Interviewer: A methionine flanked by glycines stands out in a loop of our target, the copper resistance protein CopZ from Pseudovibrio exalbescens.

The target sequence is: MKPLFAIVLLLFVTSCADDQNAGKSKPSPVELTADAVSHYCQMNVLEHPGPKAQIHVAGMLAPLFFSQVRDAIAFIKSEERPGEVMAVYVSDMAKAPSWDEPGKNNWIDAESAYLVVGSNKRGGMGAPEIAPFGTGEAAARFAENYGGEVMTLEGIPKDAVLGSVNLFDEGAQR

The starting design, a 69-residue minibinder, is: QNLYPGKTLKELARKSAEYLYHTYRDDPEMREIIKEFYEEAKKAKTYEEFLEVKRKYYKRMYDVYKARQ

The predicted pose of the binder on its target:
Amino acid sequence: MKPLFAIVLLLFVTSCADDQNAGKSKPSPVELTADAVSHYCQMNVLEHPGPKAQIHVAGMLAPLFFSQVRDAIAFIKSEERPGEVMAVYVSDMAKAPSWDEPGKNNWIDAESAYLVVGSNKRGGMGAPEIAPFGTGEAAARFAENYGGEVMTLEGIPKDAVLGSVNLFDEGAQR
Amino acid sequence: QNLYPGKTLKELARKSAEYLYHTYRDDPEMREIIKEFYEEAKKAKTYEEFLEVKRKYYKRMYDVYKARQ
Repeated sequence: MKPLFAIVLLLFVTSCADDQNAGKSKPSPVELTADAVSHYCQMNVLEHPGPKAQIHVAGMLAPLFFSQVRDAIAFIKSEERPGEVMAVYVSDMAKAPSWDEPGKNNWIDAESAYLVVGSNKRGGMGAPEIAPFGTGEAAARFAENYGGEVMTLEGIPKDAVLGSVNLFDEGAQR
Repeated sequence: QNLYPGKTLKELARKSAEYLYHTYRDDPEMREIIKEFYEEAKKAKTYEEFLEVKRKYYKRMYDVYKARQ
């Protein structure tokens, strides 16, 4: 029965193609090294206080590192991404010894994180910062102490991060 | 390599400056540095030139911040 061998061969080819194009395993988080440089600021990631982020982009050998979670969220909310985002990891600040010590290998999935937006805690160069937590209870306690609102990544308004103001478009501010 | 192939260098410079300008909306000194960043960044002819301008101005902003500490 020669048709059976042809059908089996087609099934193997189809399975391999489907596995390559969909359902590939999510990249694992990478430990920060002392030499890690921020994608946005082009400076050393660990020389700035507050939580850190990494974004894995399809076809890139290494993740993009961010000295601030806010910058990583701005990247994700932007329509001008360099490629398909495969994974986003952020520091779990419940596990950090202090705001200044987020840890080099302290990573949680940003899509499952509880994010405090609008607190008085500051990131690099005095910028506003978004604080991520592995549990809603930890995020709520942080918000009680420092202000802000607990949100999910999907729930953060684009305007909260990117703003609605165009540098050369005064109409948006009038 | 241009990390943002769907965007001109002028658009990338403008979006980068706008994000910083919003970020530092309550900091007039930083905002003046960001305006200078934009004027230089929009003249970049290559992605590598754009990144060098970005490093220059982020270092300048960092130096201002550190001097306040």

How does the binder meet that methionine?

Designer: That is target M125, and the binder surrounds it with Y24 from helix 1 and Y58, M61, Y62 and Y65 from helix 3. All structures and binding outcomes here come from a prediction model, not from measurement. Each candidate is compared with the parent sequence, meaning the best design so far.

Interviewer: What does the mutation T23->A do in helix 1?

Designer: It is expected to help, and it is carried forward. Threonine hydrogen-bonds to target R70 and rests against it, while alanine only grazes R70 and P128. Elsewhere, binder D26 gains a salt bridge to target R122 and binder Y24 reaches target G126, so a smaller side chain may let the helix settle differently.

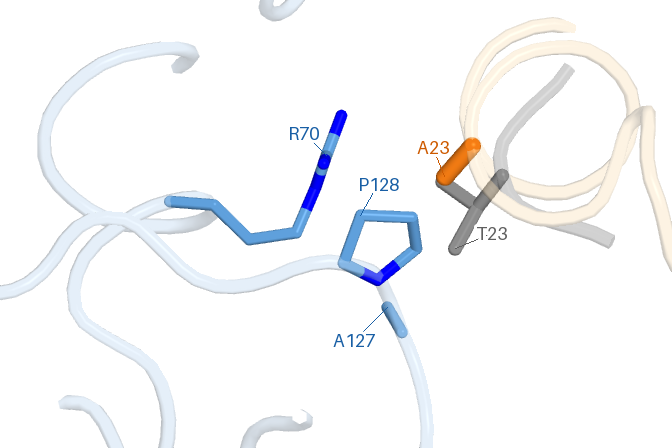
T23->A beside target R70, A127 and P128, with the old side chain gray, the new one orange and target residues blue. The close-ups each come from a single predicted structure, whose polar contacts are dashed; some don't hold up in repeat predictions, and the text doesn't count them.

Interviewer: And S16->D in helix 1, with Y62->F in helix 3?

Designer: That candidate is superior by the score and becomes the parent sequence. Position 16 has no stable contact either way. Without its hydroxyl, residue 62 loses a hydrogen bond to the backbone of target E47, but keeps H48 and M125 and adds M43. A plain ring plausibly suits those methionines, though neither mutation is tested alone.

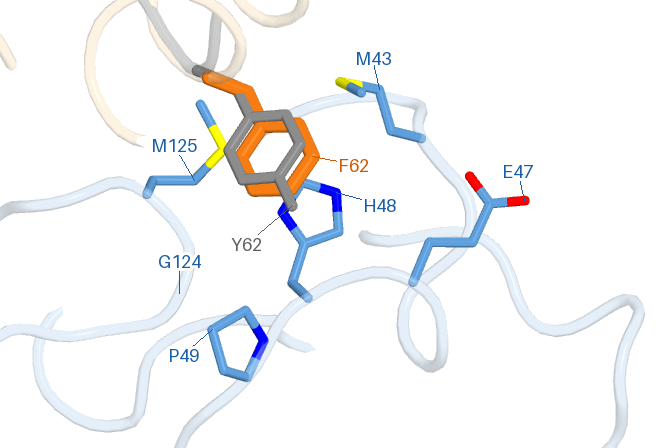
Y62->F among target M43, E47, H48 and M125.

Interviewer: How about E18->L with A23->D, both in helix 1?

Designer: The pair is much less likely to bind, by the model. Leucine trades a hydrogen bond to the backbone of target N166 for contact with V165 and F168. Aspartate forms a salt bridge with target R70 but sits near the negative D71, and the bridge to target R122 disappears. Either mutation could be responsible.

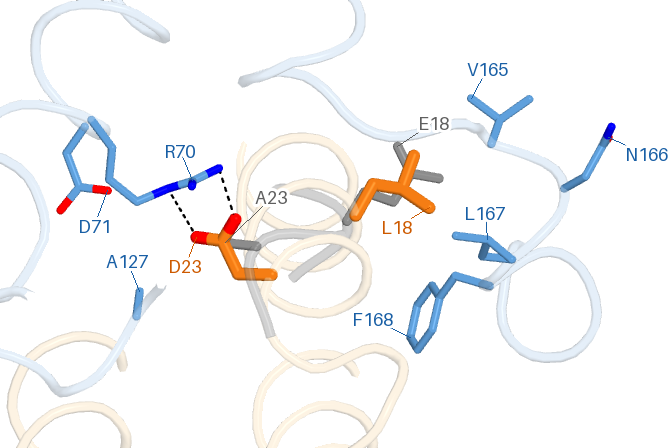
E18->L and A23->D with target R70, D71, V165, N166 and F168.

Interviewer: What happens with E18->N alone?

Designer: The score is about level, so glutamate stays. Asparagine hydrogen-bonds to the target backbone at L167 instead of N166, and binder R14 gains a bond to the backbone of target F168. These polar contacts may simply substitute for one another.

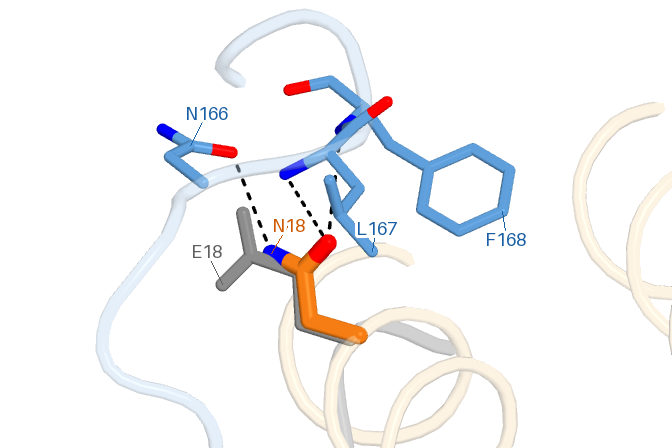
E18->N near target N166, L167 and F168.

Interviewer: What of H22->F in helix 1 and Y58->M in helix 3?

Designer: This candidate is more likely to bind, by the model, and both mutations are kept. Phenylalanine gives up histidine's hydrogen bond to the backbone of target D159, retains L162 and G163, and adds V161 and V165, a nonpolar stretch that should suit it. Methionine keeps target C41 and M125 but leaves Y40, which binder K54 now touches. The credit belongs to the pair.

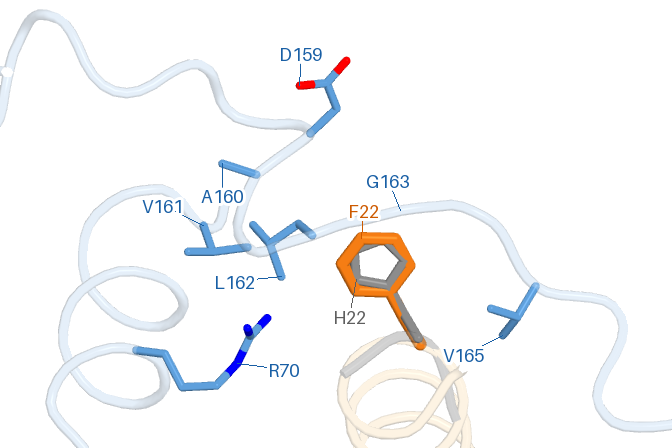
H22->F alongside target D159, V161, L162, G163 and V165.

Interviewer: Suppose helix 1 takes L20->F and A23->E.

Designer: Little change is expected, and neither is adopted. Phenylalanine reaches target Y40, where leucine has no lasting contact. Glutamate hydrogen-bonds to target Q68 and pairs with R70, but also approaches D71. That repulsion, and contacts lost at binder Y24, K54 and Y65, may offset the gains.

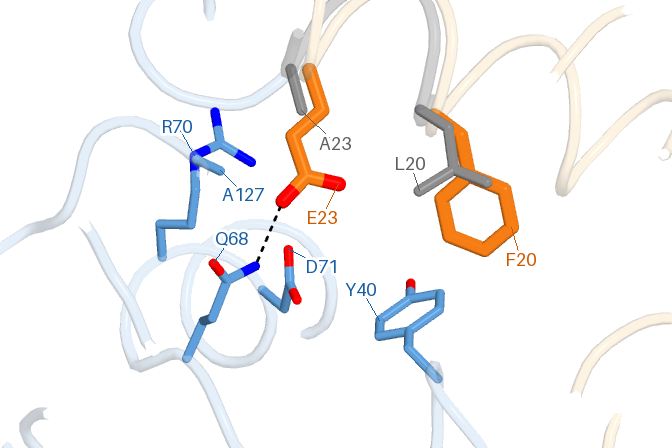
L20->F and A23->E with target Y40, Q68, R70 and D71.

Interviewer: How does the charge reversal E39->K fare in helix 2?

Designer: It is about as likely to bind, by the model, and is set aside. Neither side chain holds a contact with the target, which probably explains the indifference.

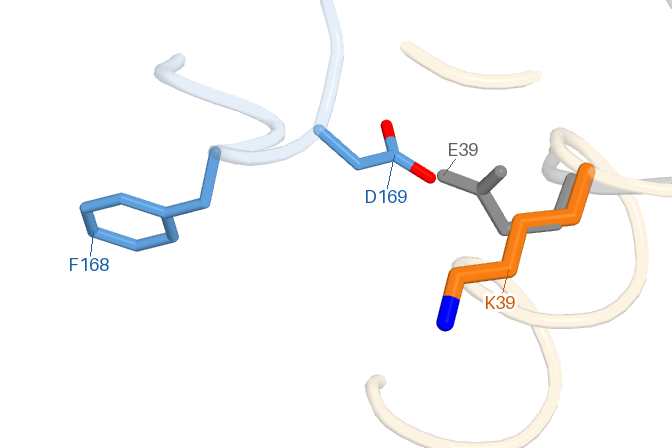
E39->K with target F168 and D169.

Interviewer: And Y19->L together with L20->F, in helix 1?

Designer: They roughly tie with the parent sequence, which stays. Tyrosine hydrogen-bonds to target R70 and D71 and lies against Y40, A74 and L162; leucine retains only Y40. Phenylalanine also meets target Y40 and might compensate, or those hydrogen bonds may be worth less than they appear.

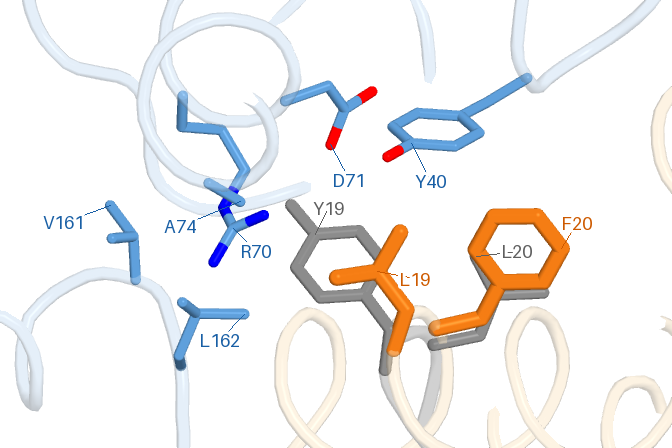
Y19->L and L20->F among target Y40, R70, D71, A74 and L162.

Interviewer: What comes of M30->F in helix 2?

Designer: It is expected to neither help nor hurt, and is left out. Methionine just brushes target M125, and phenylalanine just brushes G126, so the ring finds little surface to cover.

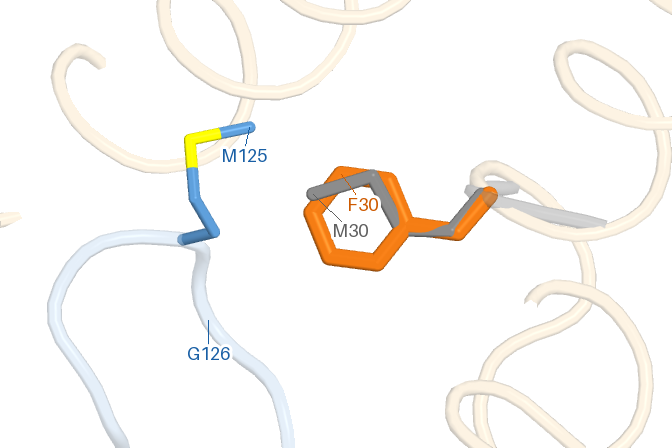
M30->F near target M125 and G126.

Interviewer: How does K59->R compare, in helix 3?

Designer: It is about even by the score, so lysine remains. Both residues lean on target M43, and arginine adds a salt bridge to E47. Such pairs often yield little, because both charges give up contact with water, and that may apply here.

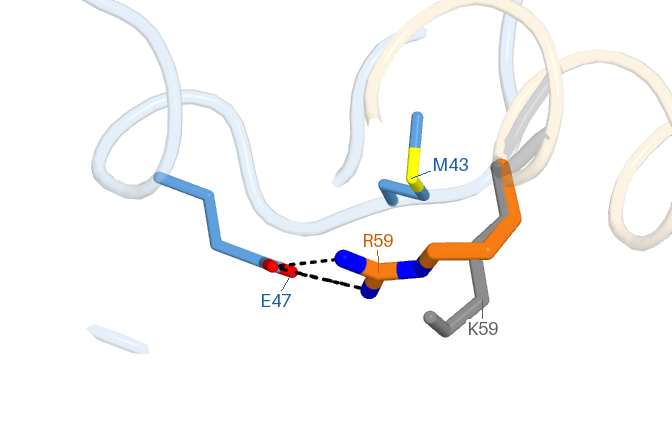
K59->R beside target M43 and E47.

Interviewer: What about E39->D in helix 2 with Y65->W in helix 3?

Designer: Predicted binding hardly moves, and the parent sequence stands. Aspartate only skims target F168. Tryptophan preserves tyrosine's contacts with target R122, G124, M125 and G126 and extends to P49, with no evident benefit in this pairing.

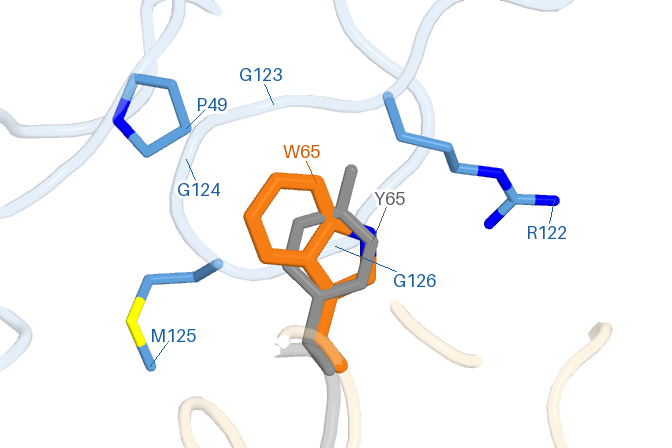
Y65->W with target P49 and the loop from R122 to G126.

Interviewer: Take D26->F, in the loop after helix 1, with K54->L in helix 3.

Designer: That is expected to hurt badly, and the model cannot place the binder with confidence. In the parent sequence, D26 forms the salt bridge to target R122, and K54 lies against target Y40 and Q42. Swapping both charges for nonpolar groups may remove useful anchors, but their separate effects are unknown.

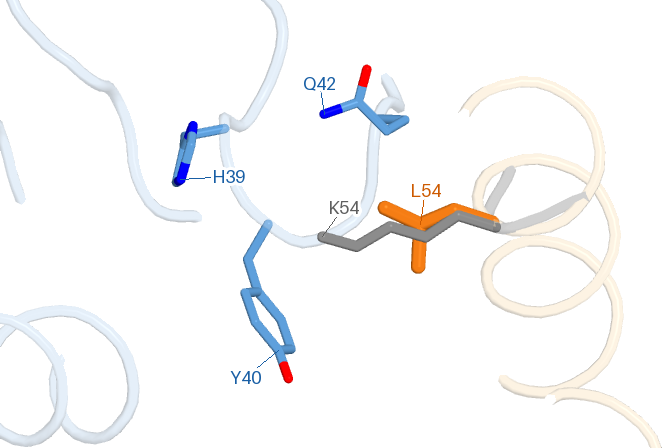
K54->L near target H39, Y40 and Q42, with the candidate laid onto the earlier design's pose.

Interviewer: What does K42->R do in helix 2?

Designer: The score is essentially unchanged, and lysine is retained. The positive charge is conserved, and neither residue engages the target consistently.

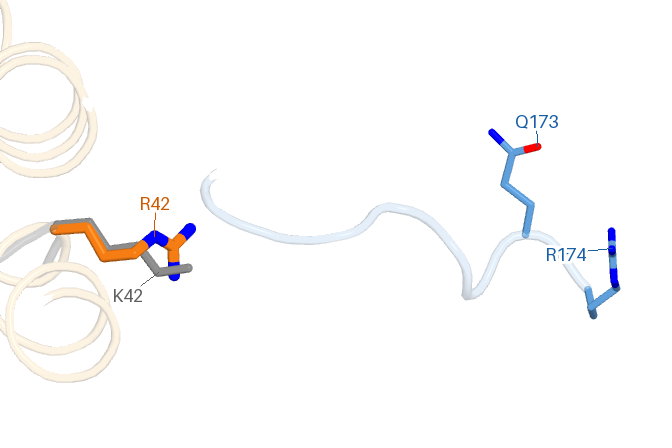
K42->R with target Q173 and R174.

Interviewer: And D16->S with Y24->A, both in helix 1?

Designer: That candidate is far inferior by the score. Serine loses only a glancing touch on target Y40. Alanine loses tyrosine's hydrogen bond to the backbone of target M125 and its packing across M125, G126 and A127. I suspect that is the larger cost, since glycine-rich loops expose backbone for a ring and hydroxyl to engage, but the pair cannot prove it.

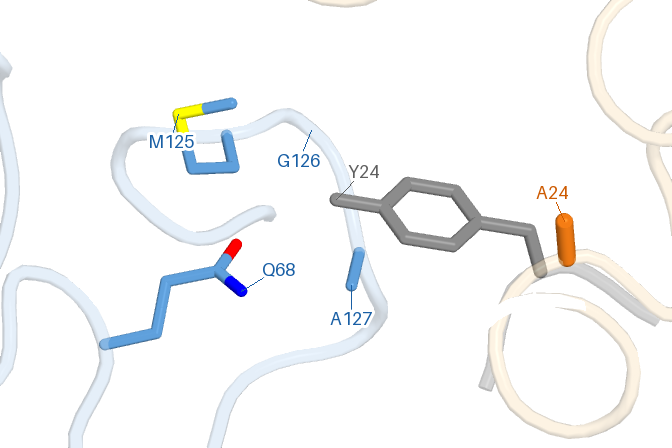
Y24->A beside target Q68, M125, G126 and A127.

Interviewer: How do E18->F in helix 1 and R55->E in helix 3 turn out?

Designer: Together they are expected to hurt. Residue 18 moves from target V165 to N166, L167 and F168. Residue 55 still touches target Q42 but loses the hydrogen bond to its backbone, which a charged glutamate cannot donate. Either change may contribute.

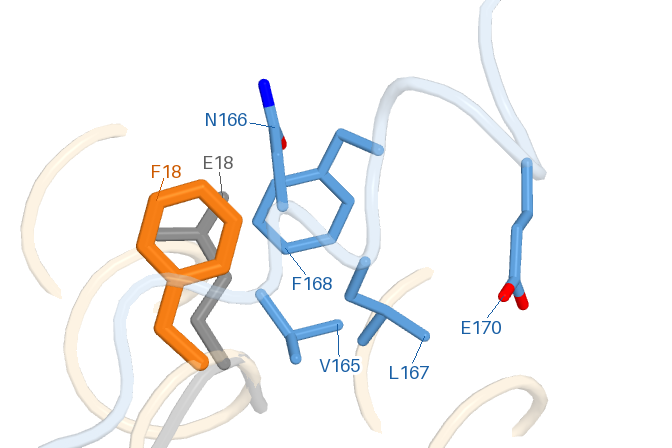
E18->F along target V165, N166, L167 and F168.

Interviewer: What about L3->T, in the binder's opening loop?

Designer: The model makes it less likely to bind. Leucine nestles among target H39, M60, L64 and P82, while threonine keeps no stable contact. This largely nonpolar patch seems to need a longer, greasier side chain.

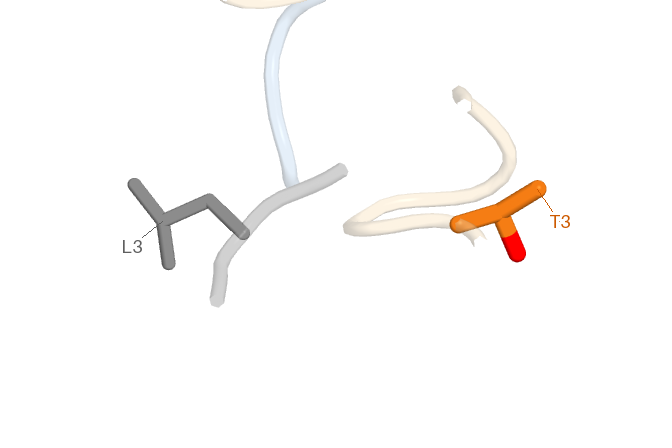
L3->T with the old binder laid onto the new pose, and no target residue close enough to draw.

Interviewer: And I34->N in helix 2 with M58->Q in helix 3?

Designer: They are inferior by the score. Asparagine gains a faint touch on target F168, and glutamine keeps methionine's partners, target C41 and M125, so these contacts explain little. Polar amides may suit that surface, or the binder's own core, less well.

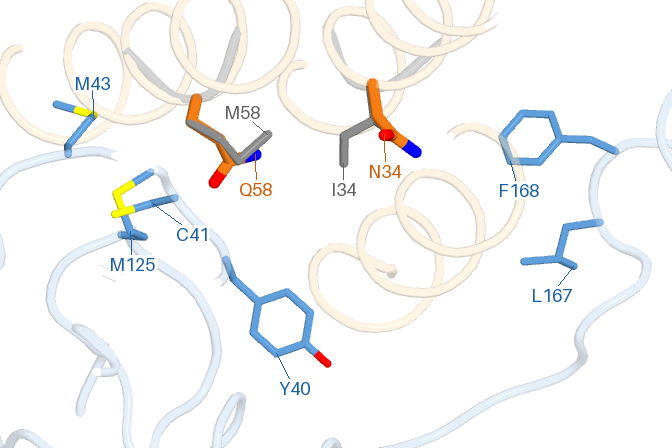
I34->N and M58->Q with target C41, M125 and F168.

Interviewer: What is the result of E18->S in helix 1?

Designer: It is far less likely to bind, by the model, and no reliable bound arrangement emerges. In the parent sequence, glutamate merely rests on target V165, which hardly accounts for such a drop. Serine may weaken the helix, but asparagine is also a poor helix former and is tolerated in an earlier parent sequence, so the cause remains unclear.

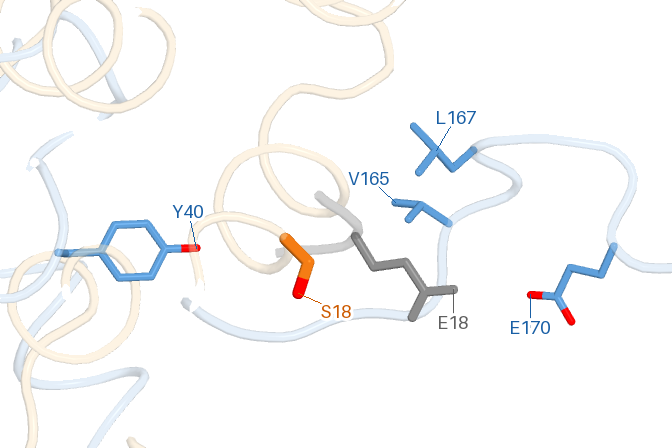
E18->S near target V165 and L167, with the candidate laid onto the earlier design's pose.

Interviewer: Which design comes out best overall?

Designer: The one carrying S16->D, H22->F, T23->A, Y58->M and Y62->F. It is far superior to the start by the score, and its interface is predicted with confidence.

Its sequence is: QNLYPGKTLKELARKDAEYLYFAYRDDPEMREIIKEFYEEAKKAKTYEEFLEVKRKYMKRMFDVYKARQ

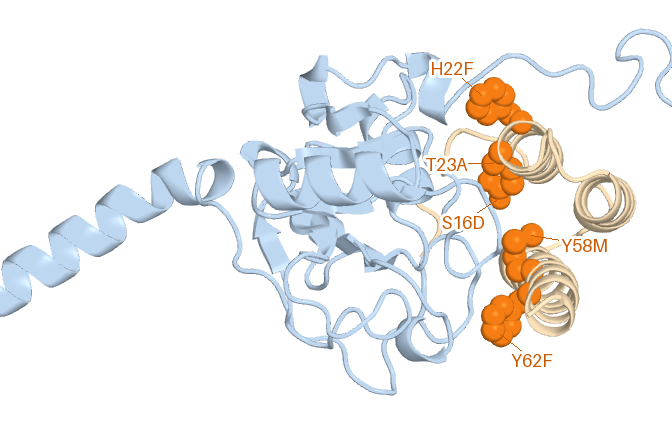
The whole final complex, with the target pale blue, the binder pale orange and side chains that differ from the start as orange spheres.

Interviewer: So what does this target want from a binder?

Designer: The predictions favor a nonpolar and aromatic cradle for target M125, built from binder Y24, M58, F62 and Y65, with Y24 also bonding to the loop's backbone. They favor leucine at binder position 3 for the patch around target L64, phenylalanine at 22 along target V161 to V165, and a small alanine at 23. Of these, only positions 3 and 23 are isolated by single mutations.

They also favor keeping binder E18, along with D26 opposite target R122, and K54 and R55 beside target Q42, though the evidence for those three comes from pairs. Avoid serine at 18 and threonine at 3, and be wary of removing the ring at 24, putting aspartate at 23, or making 34 and 58 polar. Extra salt bridges to target R70 or E47 bring no predicted gain in these candidates.